Side-chain chemistry of a minibinder against an anti-sigma factor antagonist

How does a small protein cover a surface where nonpolar side chains lie among polar and charged ones? Burying hydrocarbon is favorable, but a polar group stripped of its water needs a new partner. A largely helical site on an anti-sigma factor antagonist from Actinomycetes poses this problem for a 67-residue, three-helix minibinder.

Target sequence: MKLLVVDREVHPTAVIVRAKGELDSNTIGELTSHLAAALDDAGNLATRLVIIDLQALTYFGSAGLNALLDCHQQGREAGTTVRLVADNPLVVRPIEVTNLDSALELYPGLSDALEGREGQQPG

Starting binder: SPFEFTEEFLERMIRKAREALRNPEILEEYFGPRARALGMTPAEALLRFRRDFVPIIREKIERQRRR

Structure prediction before any mutation:
Amino acid sequence: MKLLVVDREVHPTAVIVRAKGELDSNTIGELTSHLAAALDDAGNLATRLVIIDLQALTYFGSAGLNALLDCHQQGREAGTTVRLVADNPLVVRPIEVTNLDSALELYPGLSDALEGREGQQPG
Amino acid sequence: SPFEFTEEFLERMIRKAREALRNPEILEEYFGPRARALGMTPAEALLRFRRDFVPIIREKIERQRRR
């Protein structure tokens, strides 16, 4: 079993990147490769939206946080919105204690990230 | 919203971490899950996170100054 599994899906309204497992300096390359591809894919969408779903992470290190900040900045430079999905305290609390939730758009669920916090859900 | 890493931001982050170290309930809430994943105490987890992340922020500040 791989320590980190990353999946990228092109949806009509967003490119969704899902990360499962341990995100650290040893596994970060898998995520950054998919994020670069996601930014490219999102450039072809009218929405220009990338969603990074971190709900299945079991570990989240400083290298992971750095990669998310870089991805957000790269998106901003390209006119692409980058949103994060996380409800796991392992991810959420380090972002809050570093006050990085002022720089990152964090959502509790995927439907929230797709809707931009309006809370509408398809189900 | 535009975001810039500044020395003031870094100082606020360090101050927040110091305040968390003095409050066991906040320390558990913010770093308990991370501590369990790493096999250490919440205080050790916070200090390790700060040690690893502070240089990352300092490098971003330096890059901004060189532009």
């Amino acid at each position: 079993m791989k320590l980190l599994v990353v999946d990228r899906e092109v949806h009509p309204t967003a490119v969704i990147v899902r990360a499962k497992g341990e995100l650290d300096s040893n596994t970060i390359g898998e995520l950054t490769s998919h994020l670069a591809a996601a930014l490219d894919d999102a450039g072809n969408l009218a929405t220009r939206l990338v969603i990074i779903d971190l709900q299945a992470l079991t570990y989240f290190g400083s290298a992971g946080l750095n990669a998310l900040l870089d991805c957000h900045q790269q998106g901003r430079e390209a006119g692409t919105t980058v949103r994060l999905v996380a409800d796991n305290p392992l991810v959420v609390r380090p972002i809050e204690v570093t006050n990085l939730d002022s720089a990152l758009e964090l959502y509790p669920g995927l439907s929230d990230a797709l809707e931009g916090r309006e809370g509408q859900q398809p189900g | 919203s535009p975001f810039e890493f500044t020395e003031e931001f870094l100082e606020r982050m360090i101050r927040k971490a110091r305040e968390a170290l003095r409050n066991p309930e906040i320390l558990e809430e913010y770093f308990g899950p991370r501590a369990r994943a790493l096999g250490m105490t919440p205080a050790e987890a916070l200090l390790r996170f700060r040690r690893d992340f502070v240089p990352i922020i300092r490098e971003k500040i330096e890059r901004q100054r060189r532009r």

Nothing here is measured: the structures are computed, and every verdict on binding is inferred from them. The variants form a ranked series, each made from the best design so far and compared with it.

1. I56T changes the binder's Ile56, which lies on helix 3 against the target's Ser62 and Asn66. Versus the starting design, this variant is probably the weaker binder. The model cannot place it reliably, so its contacts are unknown. Threonine keeps the branched shape but is smaller and more polar, and presumably covers this patch less well.

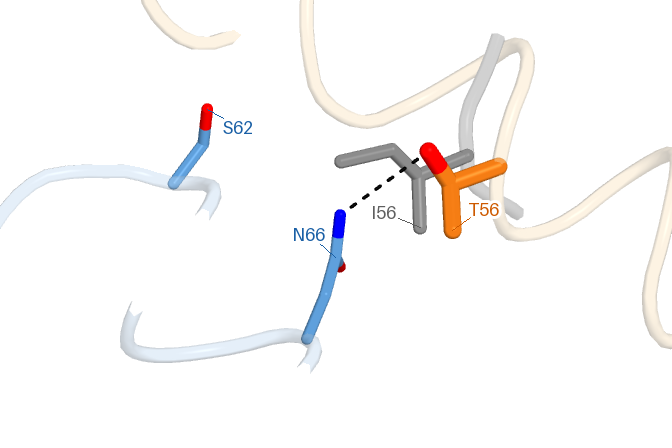
I56T beside target Ser62 and Asn66, with the old side chain in gray, the new one in orange and target residues in blue. Only one of the repeated predictions is pictured each time, with dashes for its possible hydrogen bonds; the text follows the consensus of the predictions, so the two can differ.

2. D52H replaces an aspartate on binder helix 3 that only grazes target Ser62. Think of D52H as a predicted downgrade to binding. No trustworthy bound arrangement emerges, and the faint original contact does not explain the result.

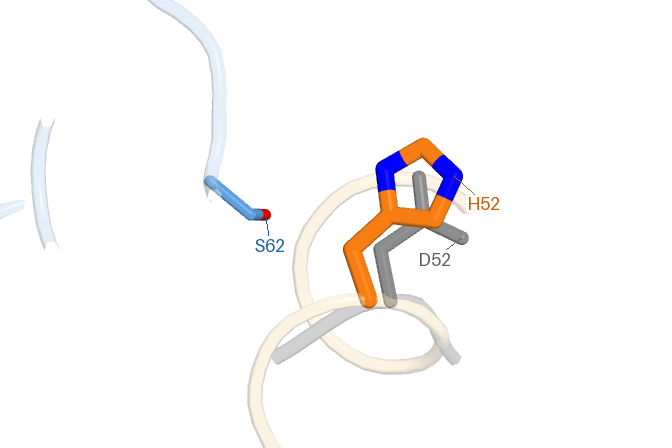
D52H laid onto the earlier design's pose, with target Ser62.

3. A37H enlarges the binder's Ala37, on helix 2 at the edge of contact with target Thr58. The short version for A37H: likely no change in predicted binding. The histidine rests on target Tyr59, while binder Ser1 loses its backbone hydrogen bond to target Arg76. These effects may cancel, or both may be minor. Alanine stays.

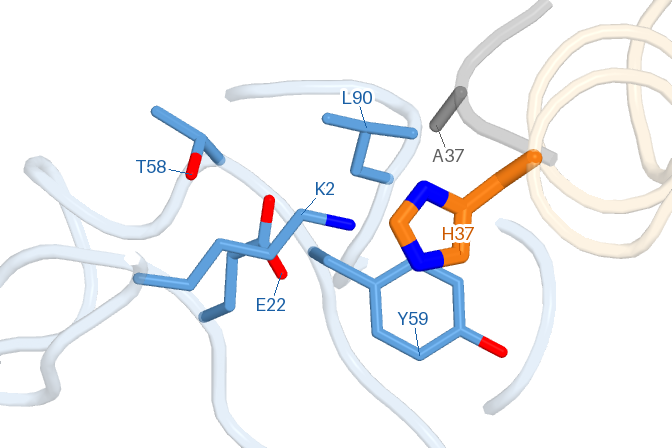
A37H with target Lys2, Glu22, Thr58, Tyr59 and Leu90.

4. K60Y alters a lysine on binder helix 3 that hydrogen-bonds to the target's Asn66, lies against its Leu69 and forms a salt bridge with its Asp70. Binding of the target after K60Y is predicted to deteriorate. The variant's placement is uncertain. A plausible cause is the lost positive charge, since neutral tyrosine cannot form an ion pair with aspartate.

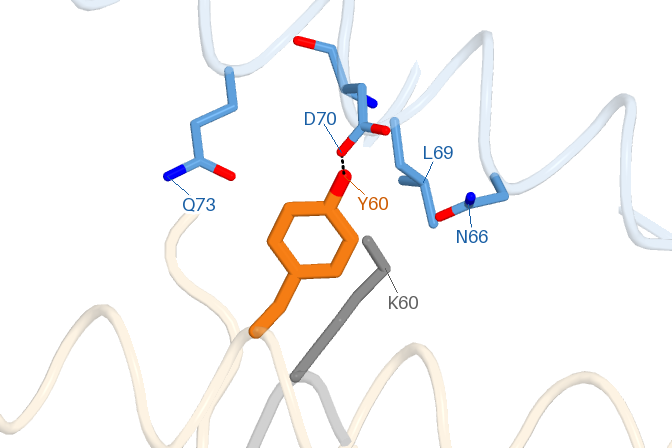
K60Y with target Asn66, Leu69, Asp70 and Gln73.

5. P33Y puts an aromatic ring on binder helix 2, where Pro33 just brushes the target's Pro89 and Leu90. Computed binding after P33Y is about the same. Tyrosine packs against both residues, and the backbone hydrogen bond from binder Ser1 to target Arg76 is lost. Added contact need not bring a net gain, and the starting design remains the reference.

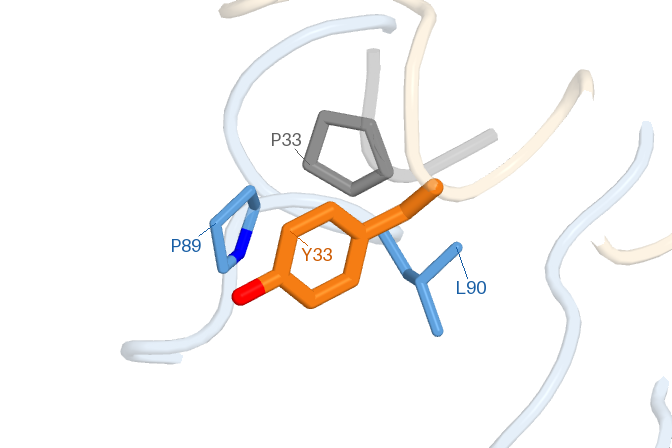
P33Y with target Pro89 and Leu90.

6. Y30G removes the side chain of binder Tyr30, on helix 2, which rests against the target's Arg93 and Val97. Note that Y30G greatly improves predicted affinity, making this the best design so far. Glycine only skims target Pro89, Leu90, Arg93 and Pro94, but binder Ile26 now meets target Arg93, and binder Glu29 meets target Pro89. Binder Lys16 trades its hydrogen bond to the backbone of target Glu96 for a salt bridge with target Asp101. The likely inference is that the ring obstructs a closer fit of the surrounding binder.

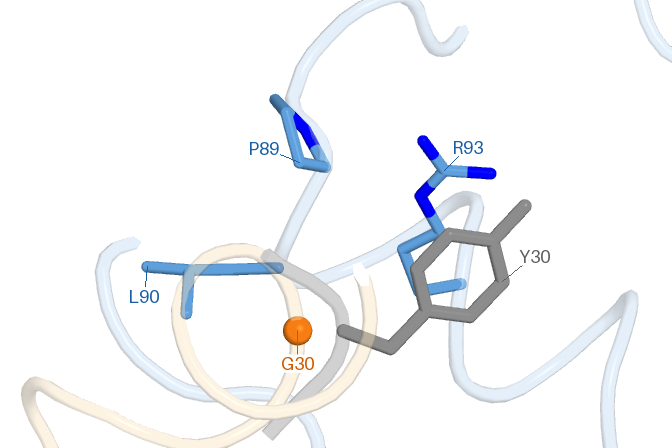
Y30G, with the old binder laid onto the new pose beside target Pro89, Leu90 and Arg93.

7. K16L changes Lys16 on binder helix 1, which now packs against target Val97 and Asn99, hydrogen-bonds to that asparagine and pairs with target Asp101. Versus the best design so far, the K16L variant is predicted to be a far weaker binder. Its position on the target cannot be assigned with confidence. Leucine offers neither charge nor a side-chain hydrogen bond, which probably makes it a poor match for this polar patch.

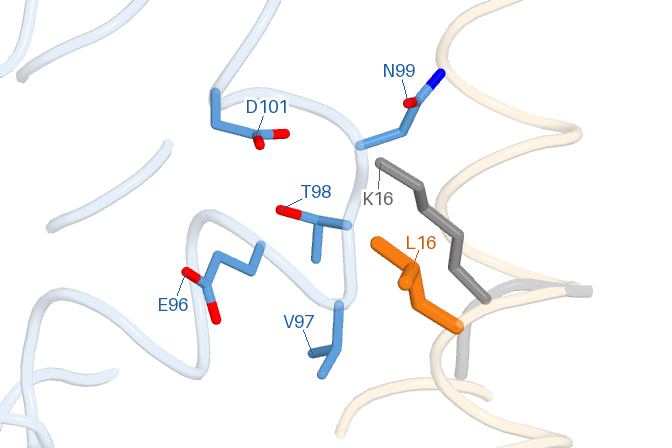
K16L laid onto the earlier design's pose, with target Glu96, Val97, Thr98, Asn99 and Asp101.

8. K60R exchanges one cation for another where binder Lys60 meets the target's Asn66, Leu69 and Asp70. Think of K60R as a neutral change for modelled binding. Arginine keeps those contacts and adds hydrogen bonds to target Gln73 and the backbone of target Asn66. Set beside the tyrosine result, this suggests that a positive charge on a flexible chain matters more than extra hydrogen bonds. Lysine is retained.

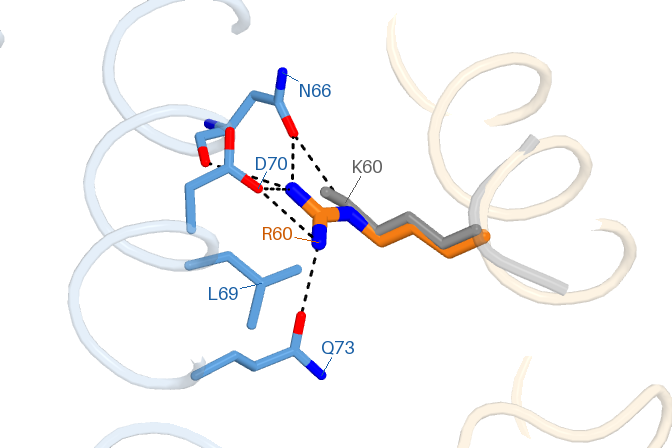
K60R with target Asn66, Leu69, Asp70 and Gln73.

9. A17M lengthens the binder's Ala17, on helix 1, which hardly reaches target Val97. The short version for A17M: better binding is expected, and the change joins Y30G. Methionine packs against that valine, probably filling nonpolar space that a methyl group leaves open. Binder Glu29 also settles against target Arg93, while binder Lys16 regains its hydrogen bond to the backbone of target Glu96 and gives up its salt bridge with target Asp101.

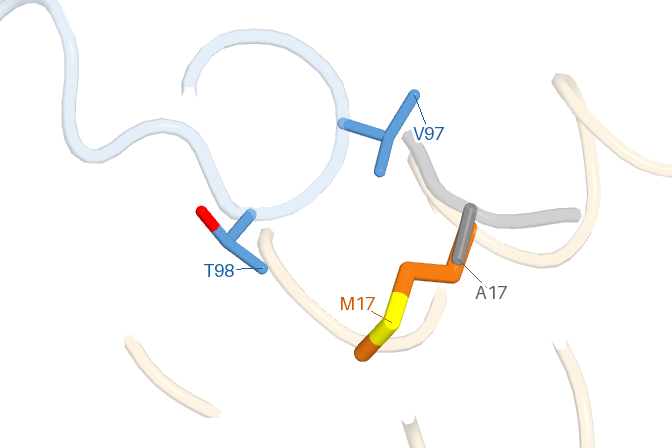
A17M with target Val97 and Thr98.

10. F53M replaces a ring on binder helix 3 that contacts the target's Ser62, Leu65, Asn66, Thr98 and Leu100. Binding of the target after F53M improves in the prediction, so this change is also carried forward. Methionine keeps only target Ser62 and Leu65, but the binder's Phe3, Phe5 and Met17 gain contact with the target's Ser102, Leu100 and Thr98, respectively. A slimmer, flexible side chain may let the rest of the binder seat more closely.

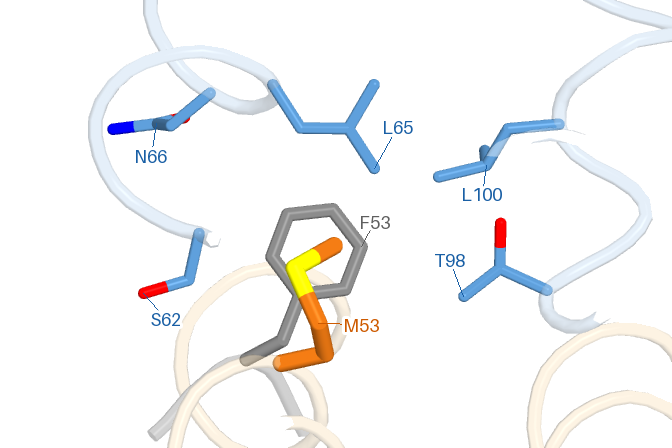
F53M with target Ser62, Leu65, Asn66, Thr98 and Leu100.

11. F31L changes binder Phe31, on helix 2, whose ring lies against the target's Pro94 and Val97. Predicted binding after F31L is weaker. Leucine makes no lasting contact with the target, and target Val97 loses binder Ala20 while gaining binder Phe49. Hydrophobicity alone seems insufficient here without the reach and flat face of the ring.

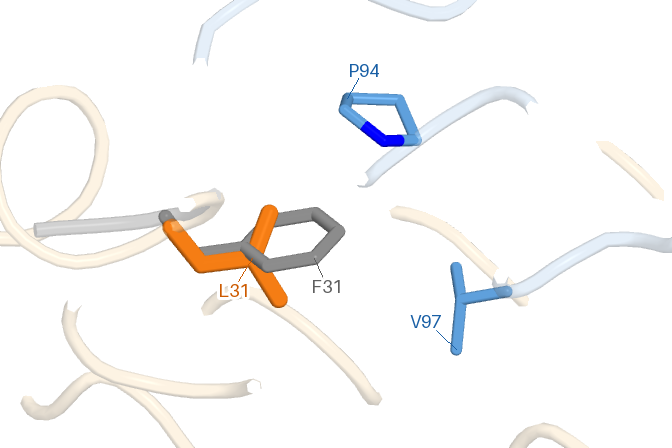
F31L with target Pro94 and Val97.

12. P2W places tryptophan in the binder's N-terminal loop, where Pro2 lightly touches target Arg76. P2W leaves predicted affinity about as it is, and is not adopted. The tryptophan does lie against the arginine, a common pairing, but contact from a presumably mobile chain end may be worth little.

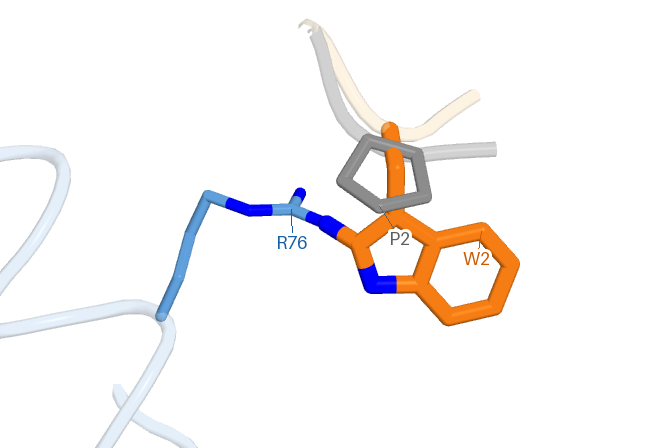
P2W with target Arg76.

13. L38V shortens a leucine on binder helix 2 that now has only marginal contact with target Tyr59. Versus the best design so far, the L38V variant is expected to bind about equally well. Valine has no consistent partner on the target, but there is apparently little to lose here. Leucine stays.

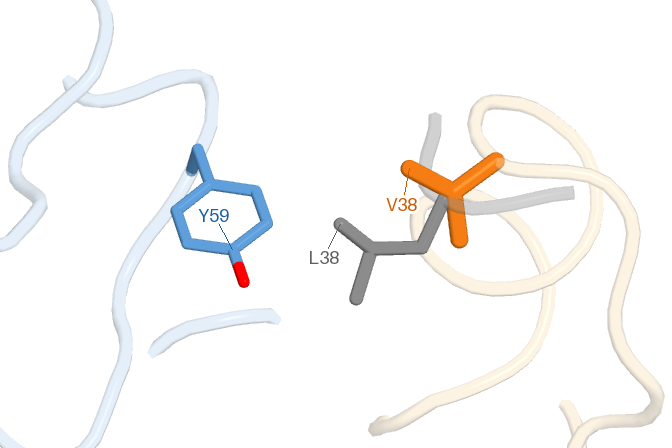
L38V with target Tyr59.

14. K60R returns, now in a binder carrying Met17 and Met53, where Lys60 still engages target Asn66, Leu69 and Asp70. Think of it again as neutral for predicted binding. Arginine preserves these contacts and adds a hydrogen bond to the backbone of target Asn66, and binder Asp52 gains one to target Ser62. However, the binder's Phe5, Lys16 and Ile56 lose their packing against target Leu69, Asn99 and Ser62, respectively. Either cation appears to serve, and lysine is kept.

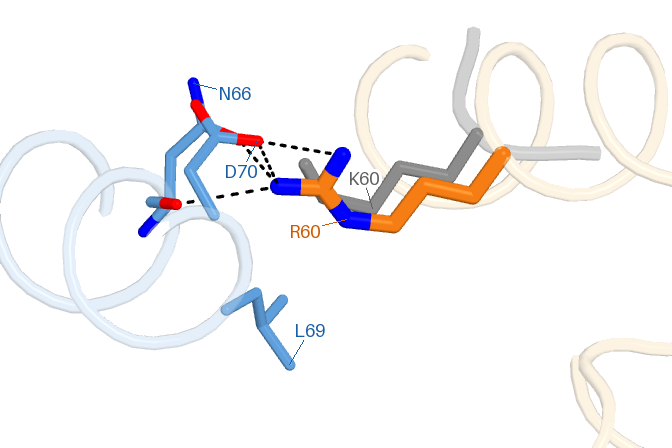
K60R with target Asn66, Leu69 and Asp70.

15. F31V puts a small, branched side chain in place of the binder ring that covers target Pro94 and Val97. The short version for F31V: much worse predicted binding. Valine fails to hold contact with the target. Although binder Leu46 and Phe49 now reach target Val97, the binder's Ala20, Ile26 and Arg34 lose their packing against target Val97, Arg93 and Tyr59, respectively. The order of phenylalanine, then leucine, then valine suggests that the cost grows as this side chain shrinks.

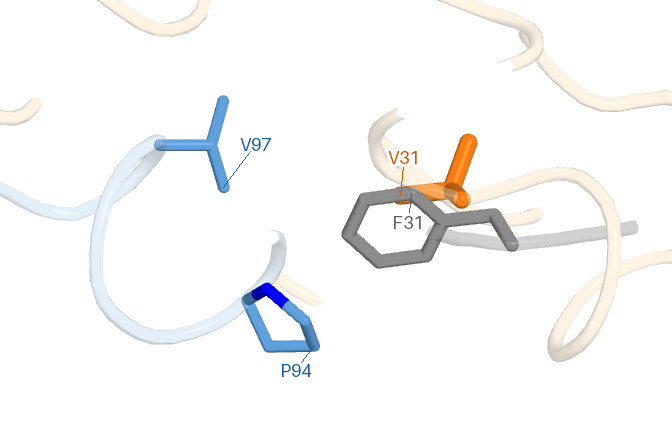
F31V with target Pro94 and Val97.

16. F49A substitutes alanine for Phe49 on binder helix 3, which spans the target's Gly61, Ser62, Leu65, Pro94 and Thr98. Modelled binding of the target deteriorates after F49A. Alanine keeps just a trace of contact with target Ser62. Other contacts shift: binder Lys16 pairs with target Asp101 but leaves target Glu96 and Val97, and binder Phe5 leaves target Leu100. The rearrangement apparently cannot replace the surface that the ring buries.

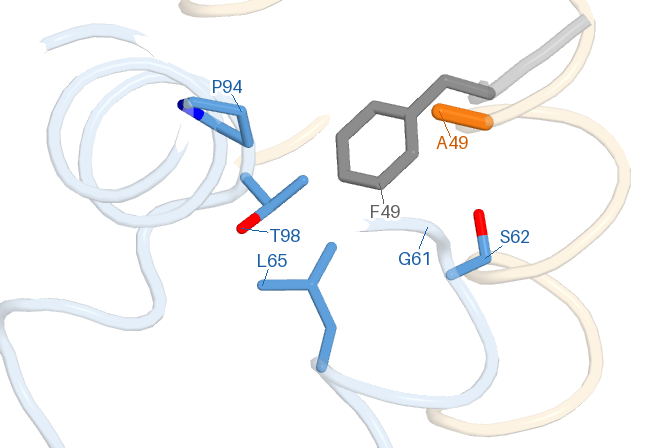
F49A with target Gly61, Ser62, Leu65, Pro94 and Thr98.

17. G30V restores a side chain at binder Gly30, which sits in glancing contact with target Pro89, Leu90, Arg93 and Pro94. Binding after G30V is computed to be weaker. Valine touches target Arg93 and Val97, as tyrosine does, while the binder's Lys16, Ala20 and Ile26 lose their packing against target Asn99, Val97 and Arg93, respectively. Both side chains probably act as spacers, making their own contacts at the expense of their neighbors.

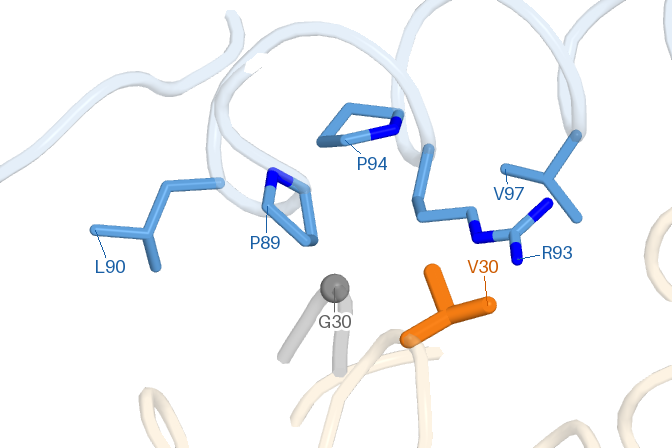
G30V with target Pro89, Leu90, Arg93, Pro94 and Val97.

The best design overall is Y30G/A17M/F53M. It has a confidently modelled interface and is predicted to bind far better than the start.

Final binder: SPFEFTEEFLERMIRKMREALRNPEILEEGFGPRARALGMTPAEALLRFRRDMVPIIREKIERQRRR

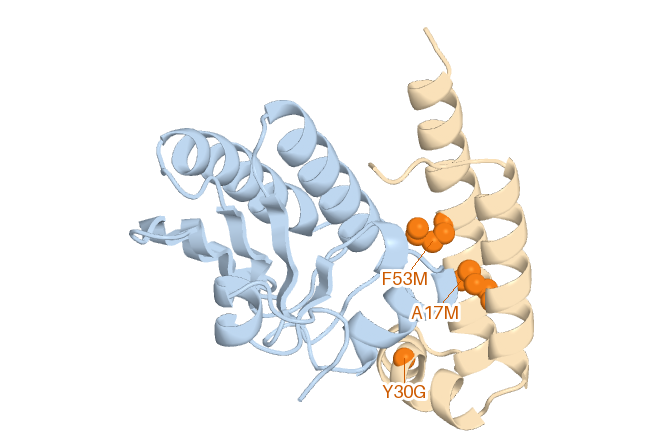
The final complex, with the target in pale blue, the binder in pale orange and the Y30G/A17M/F53M changes as orange spheres.

What does this target want from a binder? The predictions favor nonpolar cover over its Leu65, Pro94, Val97 and Thr98. On the binder, that means phenylalanine at positions 31 and 49, methionine over alanine at 17, and methionine over phenylalanine at 53. Nearby, isoleucine suits position 56 better than threonine. Position 30 does best with glycine, apparently because it leaves room for its neighbors to approach.

Around this core, the predictions favor matched polar chemistry: binder Lys16 toward the target's Asn99 and Glu96 backbone, and lysine or arginine at binder position 60 toward target Asp70. They disfavor replacing these cations with leucine and tyrosine, respectively, shrinking binder Phe31 or Phe49, adding bulk at position 30, and putting histidine in place of binder Asp52. Binder positions 2, 33, 37 and 38 tolerate the changes tried without predicted benefit. Throughout, the fit of the whole interface is a better guide than the contacts of the changed residue alone.